Side-chain edits in a minibinder against a DUF1993 protein

The target is a DUF1993 domain-containing protein from Pseudoalteromonas.

Target sequence: MTDIIEPFVHYLNQLQAILARDDIKDELLMRRLSPDMFPFHQQVSTAAALSLRCCCPLFNREVANFKRPIVSVADLQEEIDDTLDYLTQLQDVSLDEMPTSITFVAGFTNHTLEPEKYFQLYAWPNFLFHFSMAYAILRAAGIPLGKGDFDGFHRYPAGFSFPS

Starting binder sequence: MDEIRELMKKYGLTEEQADEILYDMSQQPPDASRATLVERISLYADDLSPEGLEELAEAFARARR

Computed backbone of the complex, before any changes:
Amino acid sequence: MTDIIEPFVHYLNQLQAILARDDIKDELLMRRLSPDMFPFHQQVSTAAALSLRCCCPLFNREVANFKRPIVSVADLQEEIDDTLDYLTQLQDVSLDEMPTSITFVAGFTNHTLEPEKYFQLYAWPNFLFHFSMAYAILRAAGIPLGKGDFDGFHRYPAGFSFPS
Amino acid sequence: MDEIRELMKKYGLTEEQADEILYDMSQQPPDASRATLVERISLYADDLSPEGLEELAEAFARARR
Repeated sequence: MTDIIEPFVHYLNQLQAILARDDIKDELLMRRLSPDMFPFHQQVSTAAALSLRCCCPLFNREVANFKRPIVSVADLQEEIDDTLDYLTQLQDVSLDEMPTSITFVAGFTNHTLEPEKYFQLYAWPNFLFHFSMAYAILRAAGIPLGKGDFDGFHRYPAGFSFPS
Repeated sequence: MDEIRELMKKYGLTEEQADEILYDMSQQPPDASRATLVERISLYADDLSPEGLEELAEAFARARR
């Protein structure tokens, strides 16, 4: 099993960097792509929660939960900080035994997957789904994010933008 | 769980709200208070009436007994 924590830490840091932008204001928290989809703040909170839902069971821990009422961007930043602090502490823990299977609830159904499949098929893709939805909400609201704000690898010259 | 499904439909919860509520409730200790369940549900469905929050929390409390 490769380091499953590093991907979550990397992208949660990208989310924090996005939240730290001057143009990310509290009024964006309730923006949504569709009436039946979560608003921005819940997309972010759900991504953070999924990192813990993945890593905690694999380390034989109860799933940590830092979800709280969100009325400001600072509340989200605090939730992500607590999540990152927890995840980095897990990186220092020696894991002598990994569970042979993970049981989890998705909708009204209980599922059981081996650790690798749990990460690859469920937890990691769902983390990226919610981060991507949060990114899309901000883009739709006119925030000029680029691919590098999402992944930390793509770089473009200052002032460069693609037409939309 | 049939009662919970009917309540979620009755109060018009979205699929995303239902999924997160179901997960959060699955993680709560068996002895979690009704007030705690109400608080947790409200984190995902702040547009749900106080009556709806109480009914849903009570249904989860019953399902865990």

All structures and outcomes described here are computed predictions that no measurement has verified.

For binding to the target, Leu53Ala is predicted to be beneficial. Neither side chain at this position in the binder's fourth helix keeps contact with the target, so the effect is presumably indirect: binder Tyr44 gains a backbone hydrogen bond to target Gln42. This variant becomes the reference, the design on which further edits are made and judged.

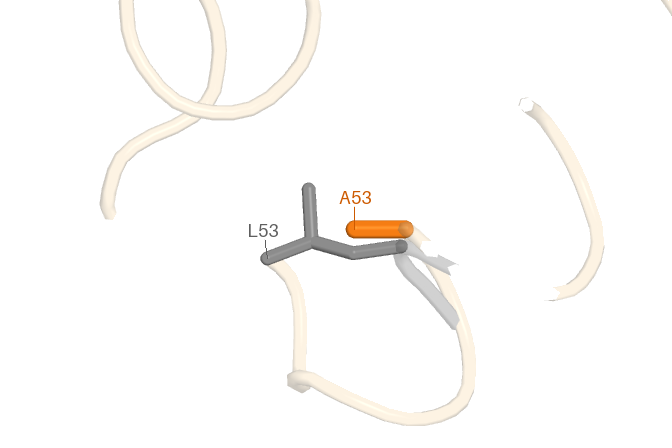
Leu53Ala, with the old side chain gray and the new one orange; target residues, blue in other close-ups, are too distant to appear. Throughout, dashed lines are the polar contacts of just the one model drawn; the discussion ignores those that don't recur across predictions.

The predicted affinity of Arg5Phe+Gln17Leu is severely compromised. In the first helix, phenylalanine rests on target Phe108 as arginine did. In the second, leucine grazes target Phe38, like the glutamine before it, and also Gln42. Binder Asp19 even gains a hydrogen bond to the backbone of target Gly107, so the contacts leave the loss unexplained. Both edits are discarded.

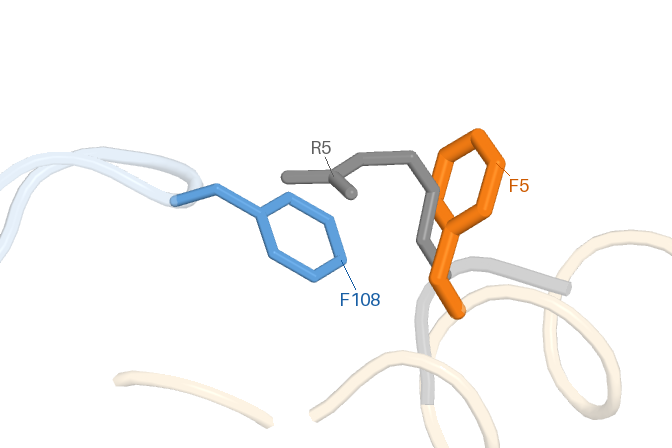
Arg5Phe beside target Phe108.

With Leu22Asn introduced, the modelled affinity holds about steady. Leucine in the second helix lies against target Gly107 and Phe108, whereas asparagine keeps Phe108 and hydrogen-bonds to the Gly107 backbone. That gain may be offset elsewhere, as binder Ser26 leaves target Val105 and Tyr44 loses its bond to target Gln42. The reference is unchanged.

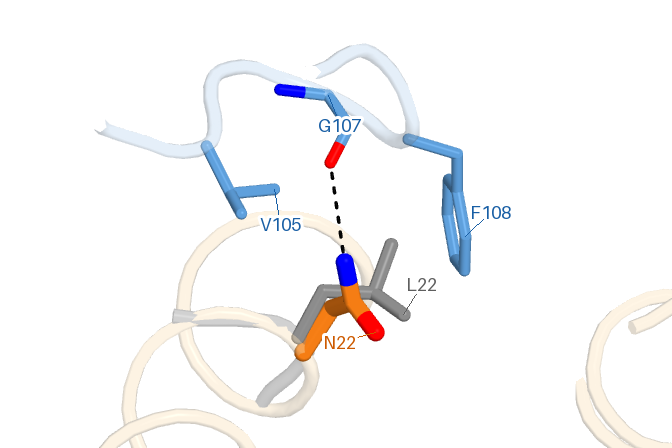
Leu22Asn with target Val105, Gly107 and Phe108.

The binder is next altered by Tyr23Leu+Leu43Glu, and its predicted grip loosens. Leu23 retains tyrosine's contact with target Arg53 and adds target Tyr122, while the salt bridge to Arg53 passes from binder Glu20 to Asp24. In the third helix, Leu43 spans target Lys67, Arg68 and Pro69, but glutamate reaches only Lys67. Lost nonpolar packing is a plausible cause, although neither edit is isolated. Neither is kept.

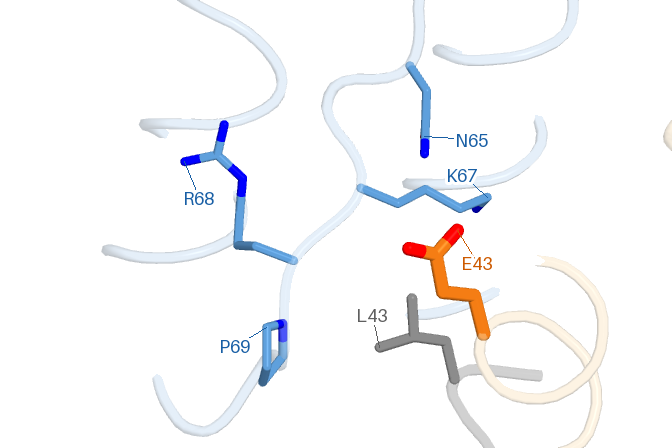
Leu43Glu with target Asn65, Lys67, Arg68 and Pro69.

Consider Gln17Glu+Leu22Asn, which is predicted to improve binding. Glu17 settles against target Phe38, which glutamine only brushed, and Asn22 keeps target Phe108 but not Gly107. Binder Asp46 now meets target Met30 and hydrogen-bonds to His41 and Gln42, although binder Glu16 and Ser26 lose target Met37 and Val105, respectively. Since Leu22Asn alone is neutral, the gain probably comes from Glu17, by itself or together with Asn22. Both edits enter the reference.

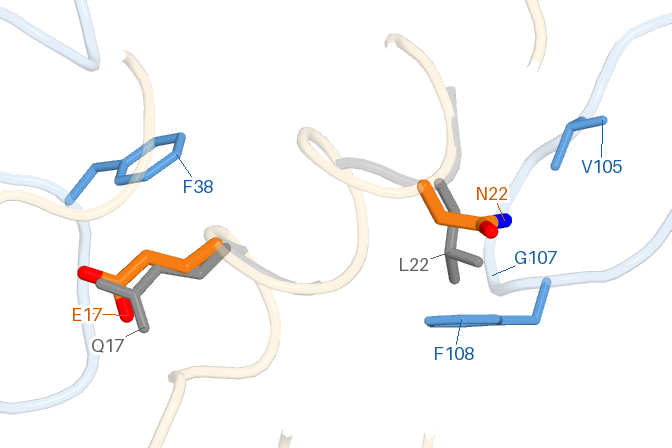
Gln17Glu+Leu22Asn with target Phe38, Val105, Gly107 and Phe108.

The computed change in binding for Pro30Lys+Phe60Tyr is negligible. Loop position 30 has no lasting target contact with either residue, and the slightly longer tyrosine in the fourth helix merely comes within reach of target Phe108. The reference stands.

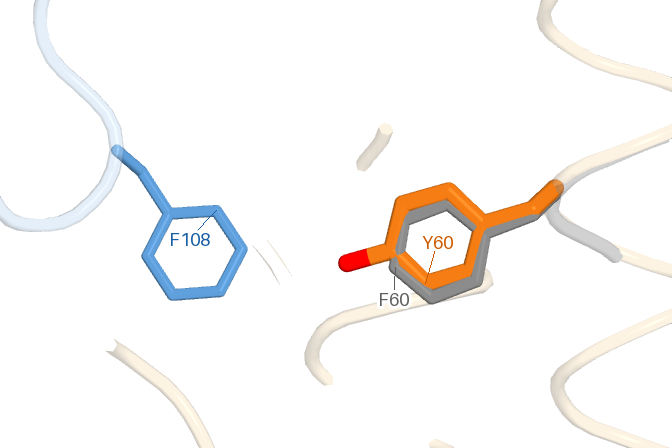
Phe60Tyr beside target Phe108.

For predicted binding, Arg5Ile+Leu56Ile is neutral. Isoleucine takes arginine's place against target Phe108, suggesting that this contact needs no positive charge, and position 56 in the fourth helix stays clear of the target. The pair is not carried forward.

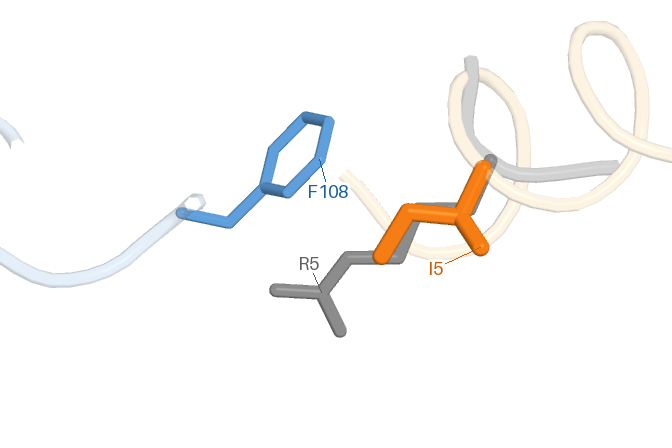
Arg5Ile beside target Phe108.

The expected affinity of Glu20Ile is greatly compromised. Glutamate in the second helix both lies against target Phe38 and forms a salt bridge with Arg53; isoleucine preserves only the packing. Binder Glu17 also leaves Phe38, and binder Leu43 and Tyr44 lose their backbone hydrogen bonds to target Gln42. The charge pair thus appears to help seat the wider interface, and Glu20 is retained.

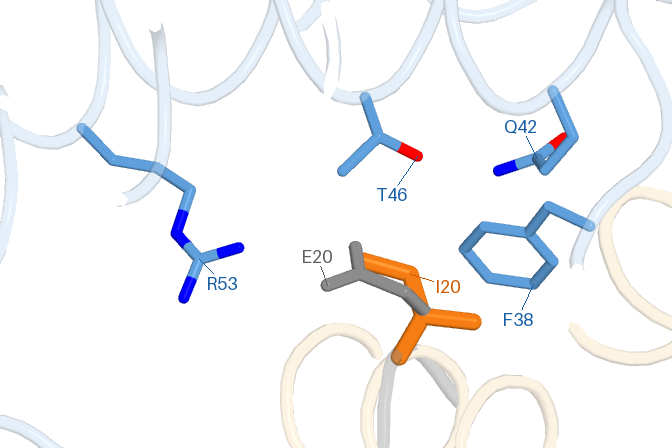
Glu20Ile with target Phe38, Gln42, Thr46 and Arg53.

With Asp19Ser+Asp31Ser introduced, the computed affinity stays level. In the second helix, serine reproduces aspartate's hydrogen bond to the backbone of target Gly107, so a small uncharged polar residue seems sufficient. Loop position 31 makes no stable target contact in either form. Neither edit is adopted.

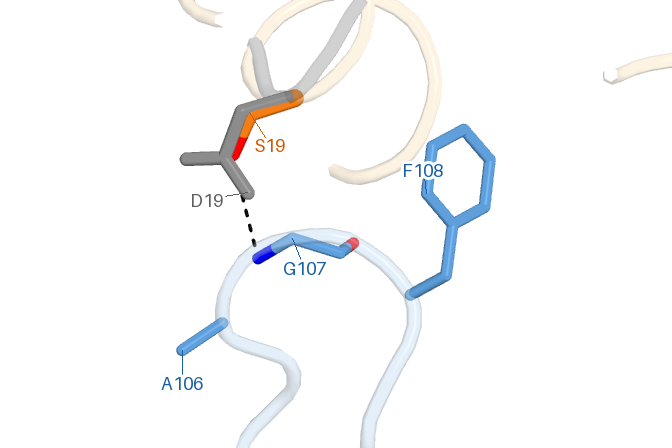
Asp19Ser with target Ala106, Gly107 and Phe108.

When the binder is altered by Asp19Ser+Arg34Pro, its modelled grip remains much as it was. Ser19 again preserves the bond to target Gly107, and position 34 in the third helix is off the interface before and after. Binder Tyr23 picks up target Val105 without evident benefit, and the reference stays.

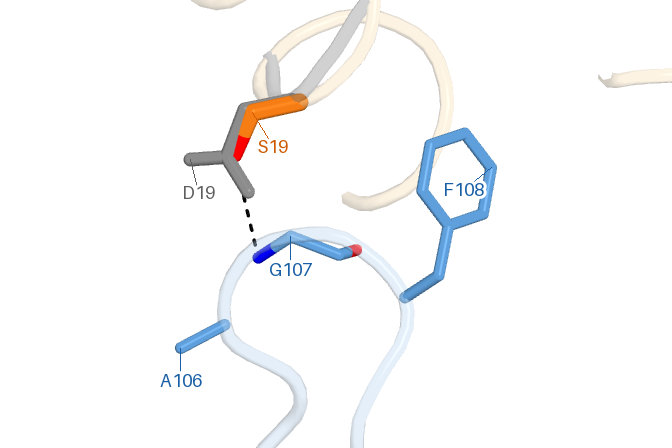
Asp19Ser in this variant, with target Ala106, Gly107 and Phe108.

Consider Met8Ser+Asp47Leu, which is expected to worsen binding sharply. Serine in the first helix loses methionine's contact with target Phe108, and leucine at loop position 47 only skims target Arg32, with which aspartate formed a salt bridge. Binder Gln27 gains hydrogen bonds to target Val63 and Asn65, but those from binder Arg40 to Asn65 and from Leu43 and Tyr44 to target Gln42 disappear. Either the lost nonpolar cover or the lost charge could be responsible, and both edits are dropped.

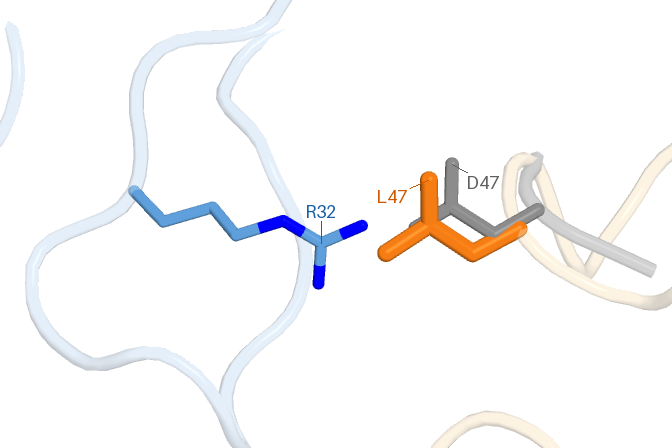
Asp47Leu beside target Arg32.

For Arg5Ile alone, essentially no change in binding is predicted. Here isoleucine fails to maintain arginine's contact with target Phe108, which implies that this contact contributes little. The reference keeps Arg5.

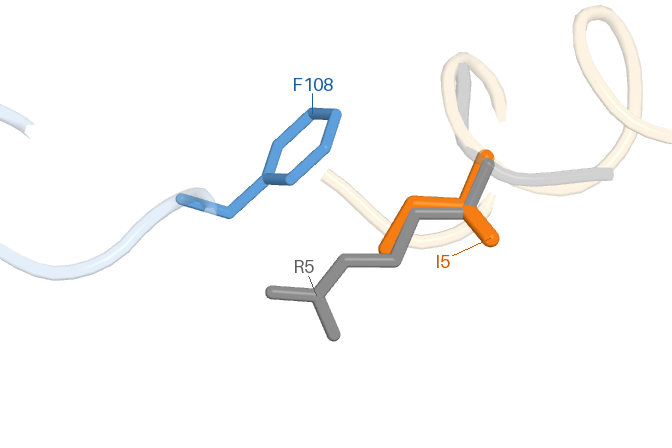
Arg5Ile as a single edit, beside target Phe108.

For binding to the target, Glu16Met+Tyr44Asp is predicted to be strongly detrimental. Methionine in the second helix touches target Met37, Phe38 and Phe129 but gives up glutamate's hydrogen bond to the Phe38 backbone. Asp44 keeps the backbone bond to target Gln42 and trades tyrosine's packing against Lys67 for a salt bridge. Binder Glu20 and Asp24 add further salt bridges, yet Glu17 leaves Phe38, and binder Arg40 and Leu43 lose their hydrogen bonds. The new charge pairs apparently cannot replace the original fit, though the blame cannot be divided between the edits. The variant is set aside.

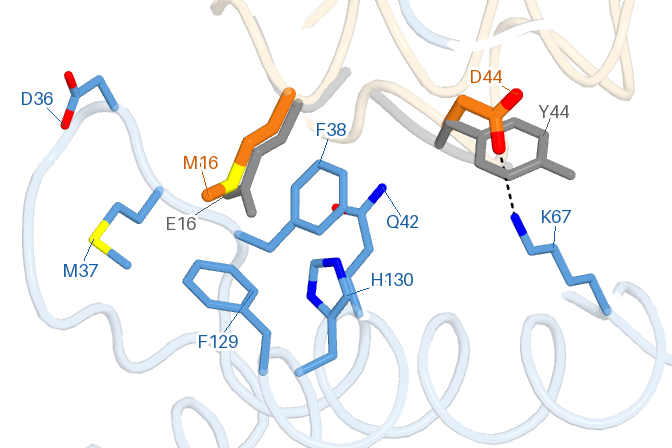
Glu16Met+Tyr44Asp with target residues including Met37, Phe38, Gln42, Lys67 and Phe129.

The modelled affinity of Arg5Ile+Ala57Gly is practically unaltered. Position 5 again lets go of target Phe108 without apparent cost, and position 57 in the fourth helix engages the target as neither alanine nor glycine. The reference is retained.

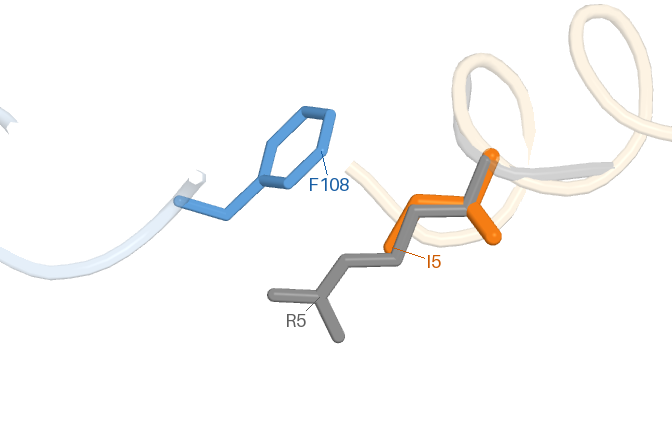
Arg5Ile in this variant, beside target Phe108.

With Tyr44Gln introduced, the predicted affinity falls. Glutamine keeps both the backbone bond to target Gln42 and the contact with Lys67, and adds another hydrogen bond to Gln42. However, binder Leu43 and Asp46 lose their own bonds to that residue, and Glu17 slips off target Phe38. The aromatic ring may support a geometry that suits its neighbours, so Tyr44 stays.

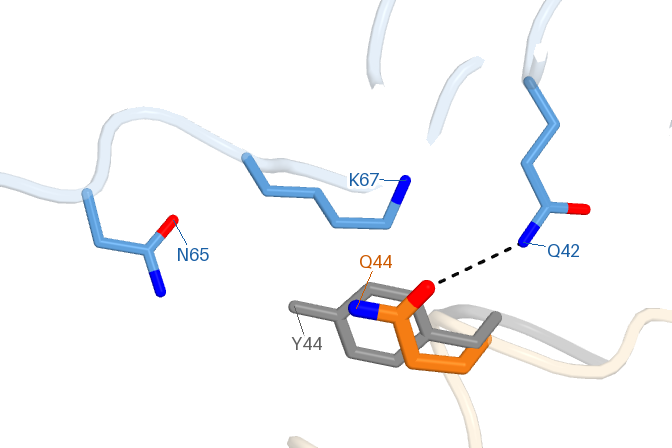
Tyr44Gln with target Gln42, Asn65 and Lys67.

Altering the binder by Ala18Tyr+Tyr23Ile leaves its computed grip about the same. In the second helix, Tyr18 extends alanine's contact with target Phe108 to Gly107, while binder Asn22 loses Phe108. Ile23 lies against target Arg53 as tyrosine did. New hydrogen bonds from binder Gln27 and Arg40 to target Asn65 and the Lys67 backbone bring no net advantage, and the variant is not adopted.

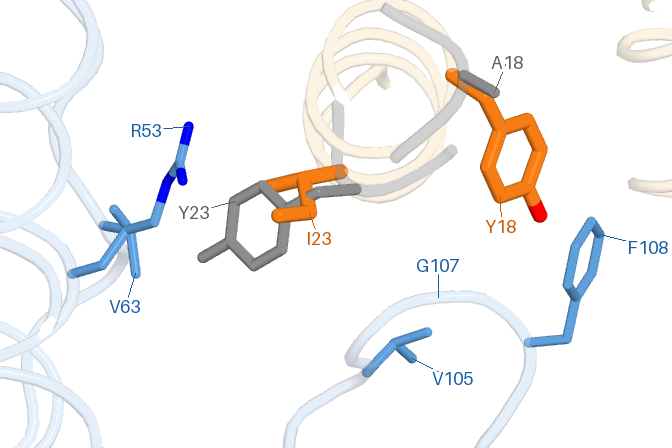
Ala18Tyr+Tyr23Ile with target Arg53, Val63, Val105, Gly107 and Phe108.

Consider Tyr23Val+Asp47Tyr, which is predicted to worsen binding. Valine still meets target Arg53, but Tyr47 forfeits the salt bridge to target Arg32, and neighbouring Asp46 detaches from target Met30, His41 and Gln42. Added packing against target Met37 and Val63 does not compensate. Both variants that replace Asp47 fare poorly, which points to its charge, although neither isolates it. The reference stands.

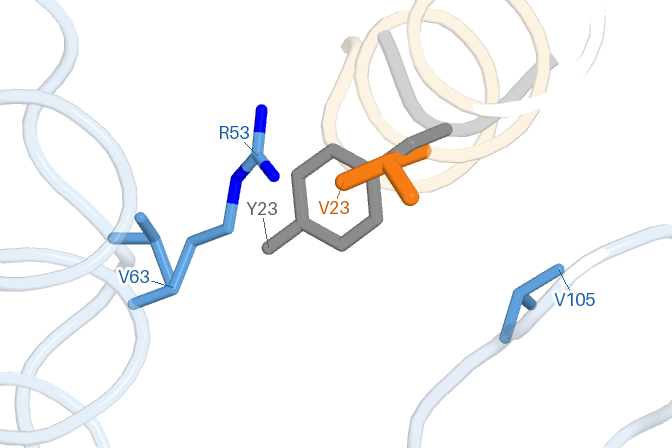
Tyr23Val with target Arg53, Val63 and Val105.

The best design overall is therefore Gln17Glu+Leu22Asn+Leu53Ala. It is predicted to bind far better than the starting design, and its interface is modelled with confidence.

Final binder sequence: MDEIRELMKKYGLTEEEADEINYDMSQQPPDASRATLVERISLYADDLSPEGAEELAEAFARARR

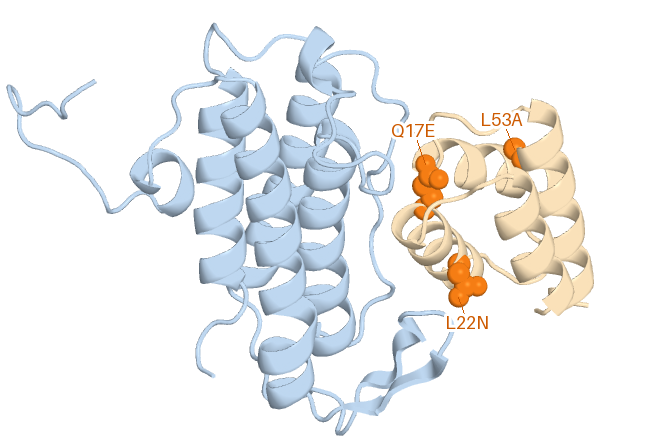
The final complex, with the target pale blue, the binder pale orange and the side chains that differ from the start as orange spheres.

Against this target, the predictions favor acidic binder residues at particular sites. The clearest is Glu20, paired with target Arg53. Glu17 against target Phe38 is also favored, and less direct evidence supports Glu16 at the Phe38 backbone, Asp46 at target His41 and Gln42, and Asp47 at target Arg32. Bulky side chains supply the packing: Tyr44 against target Lys67 and, judging from paired edits, Leu43 along target Lys67 to Pro69 and Met8 on target Phe108. Binder positions 5, 19, 22 and 23 are more permissive, accepting isoleucine, serine, asparagine and isoleucine, respectively, while alanine is preferred to leucine at position 53, away from the interface.

The predictions disfavor replacing the salt-bridging acids with hydrophobic residues, or the bulky packing residues with polar ones. They also caution against accepting an edit for its new contacts alone, since several poorer variants gain contacts while disturbing the hydrogen bonds around target Gln42.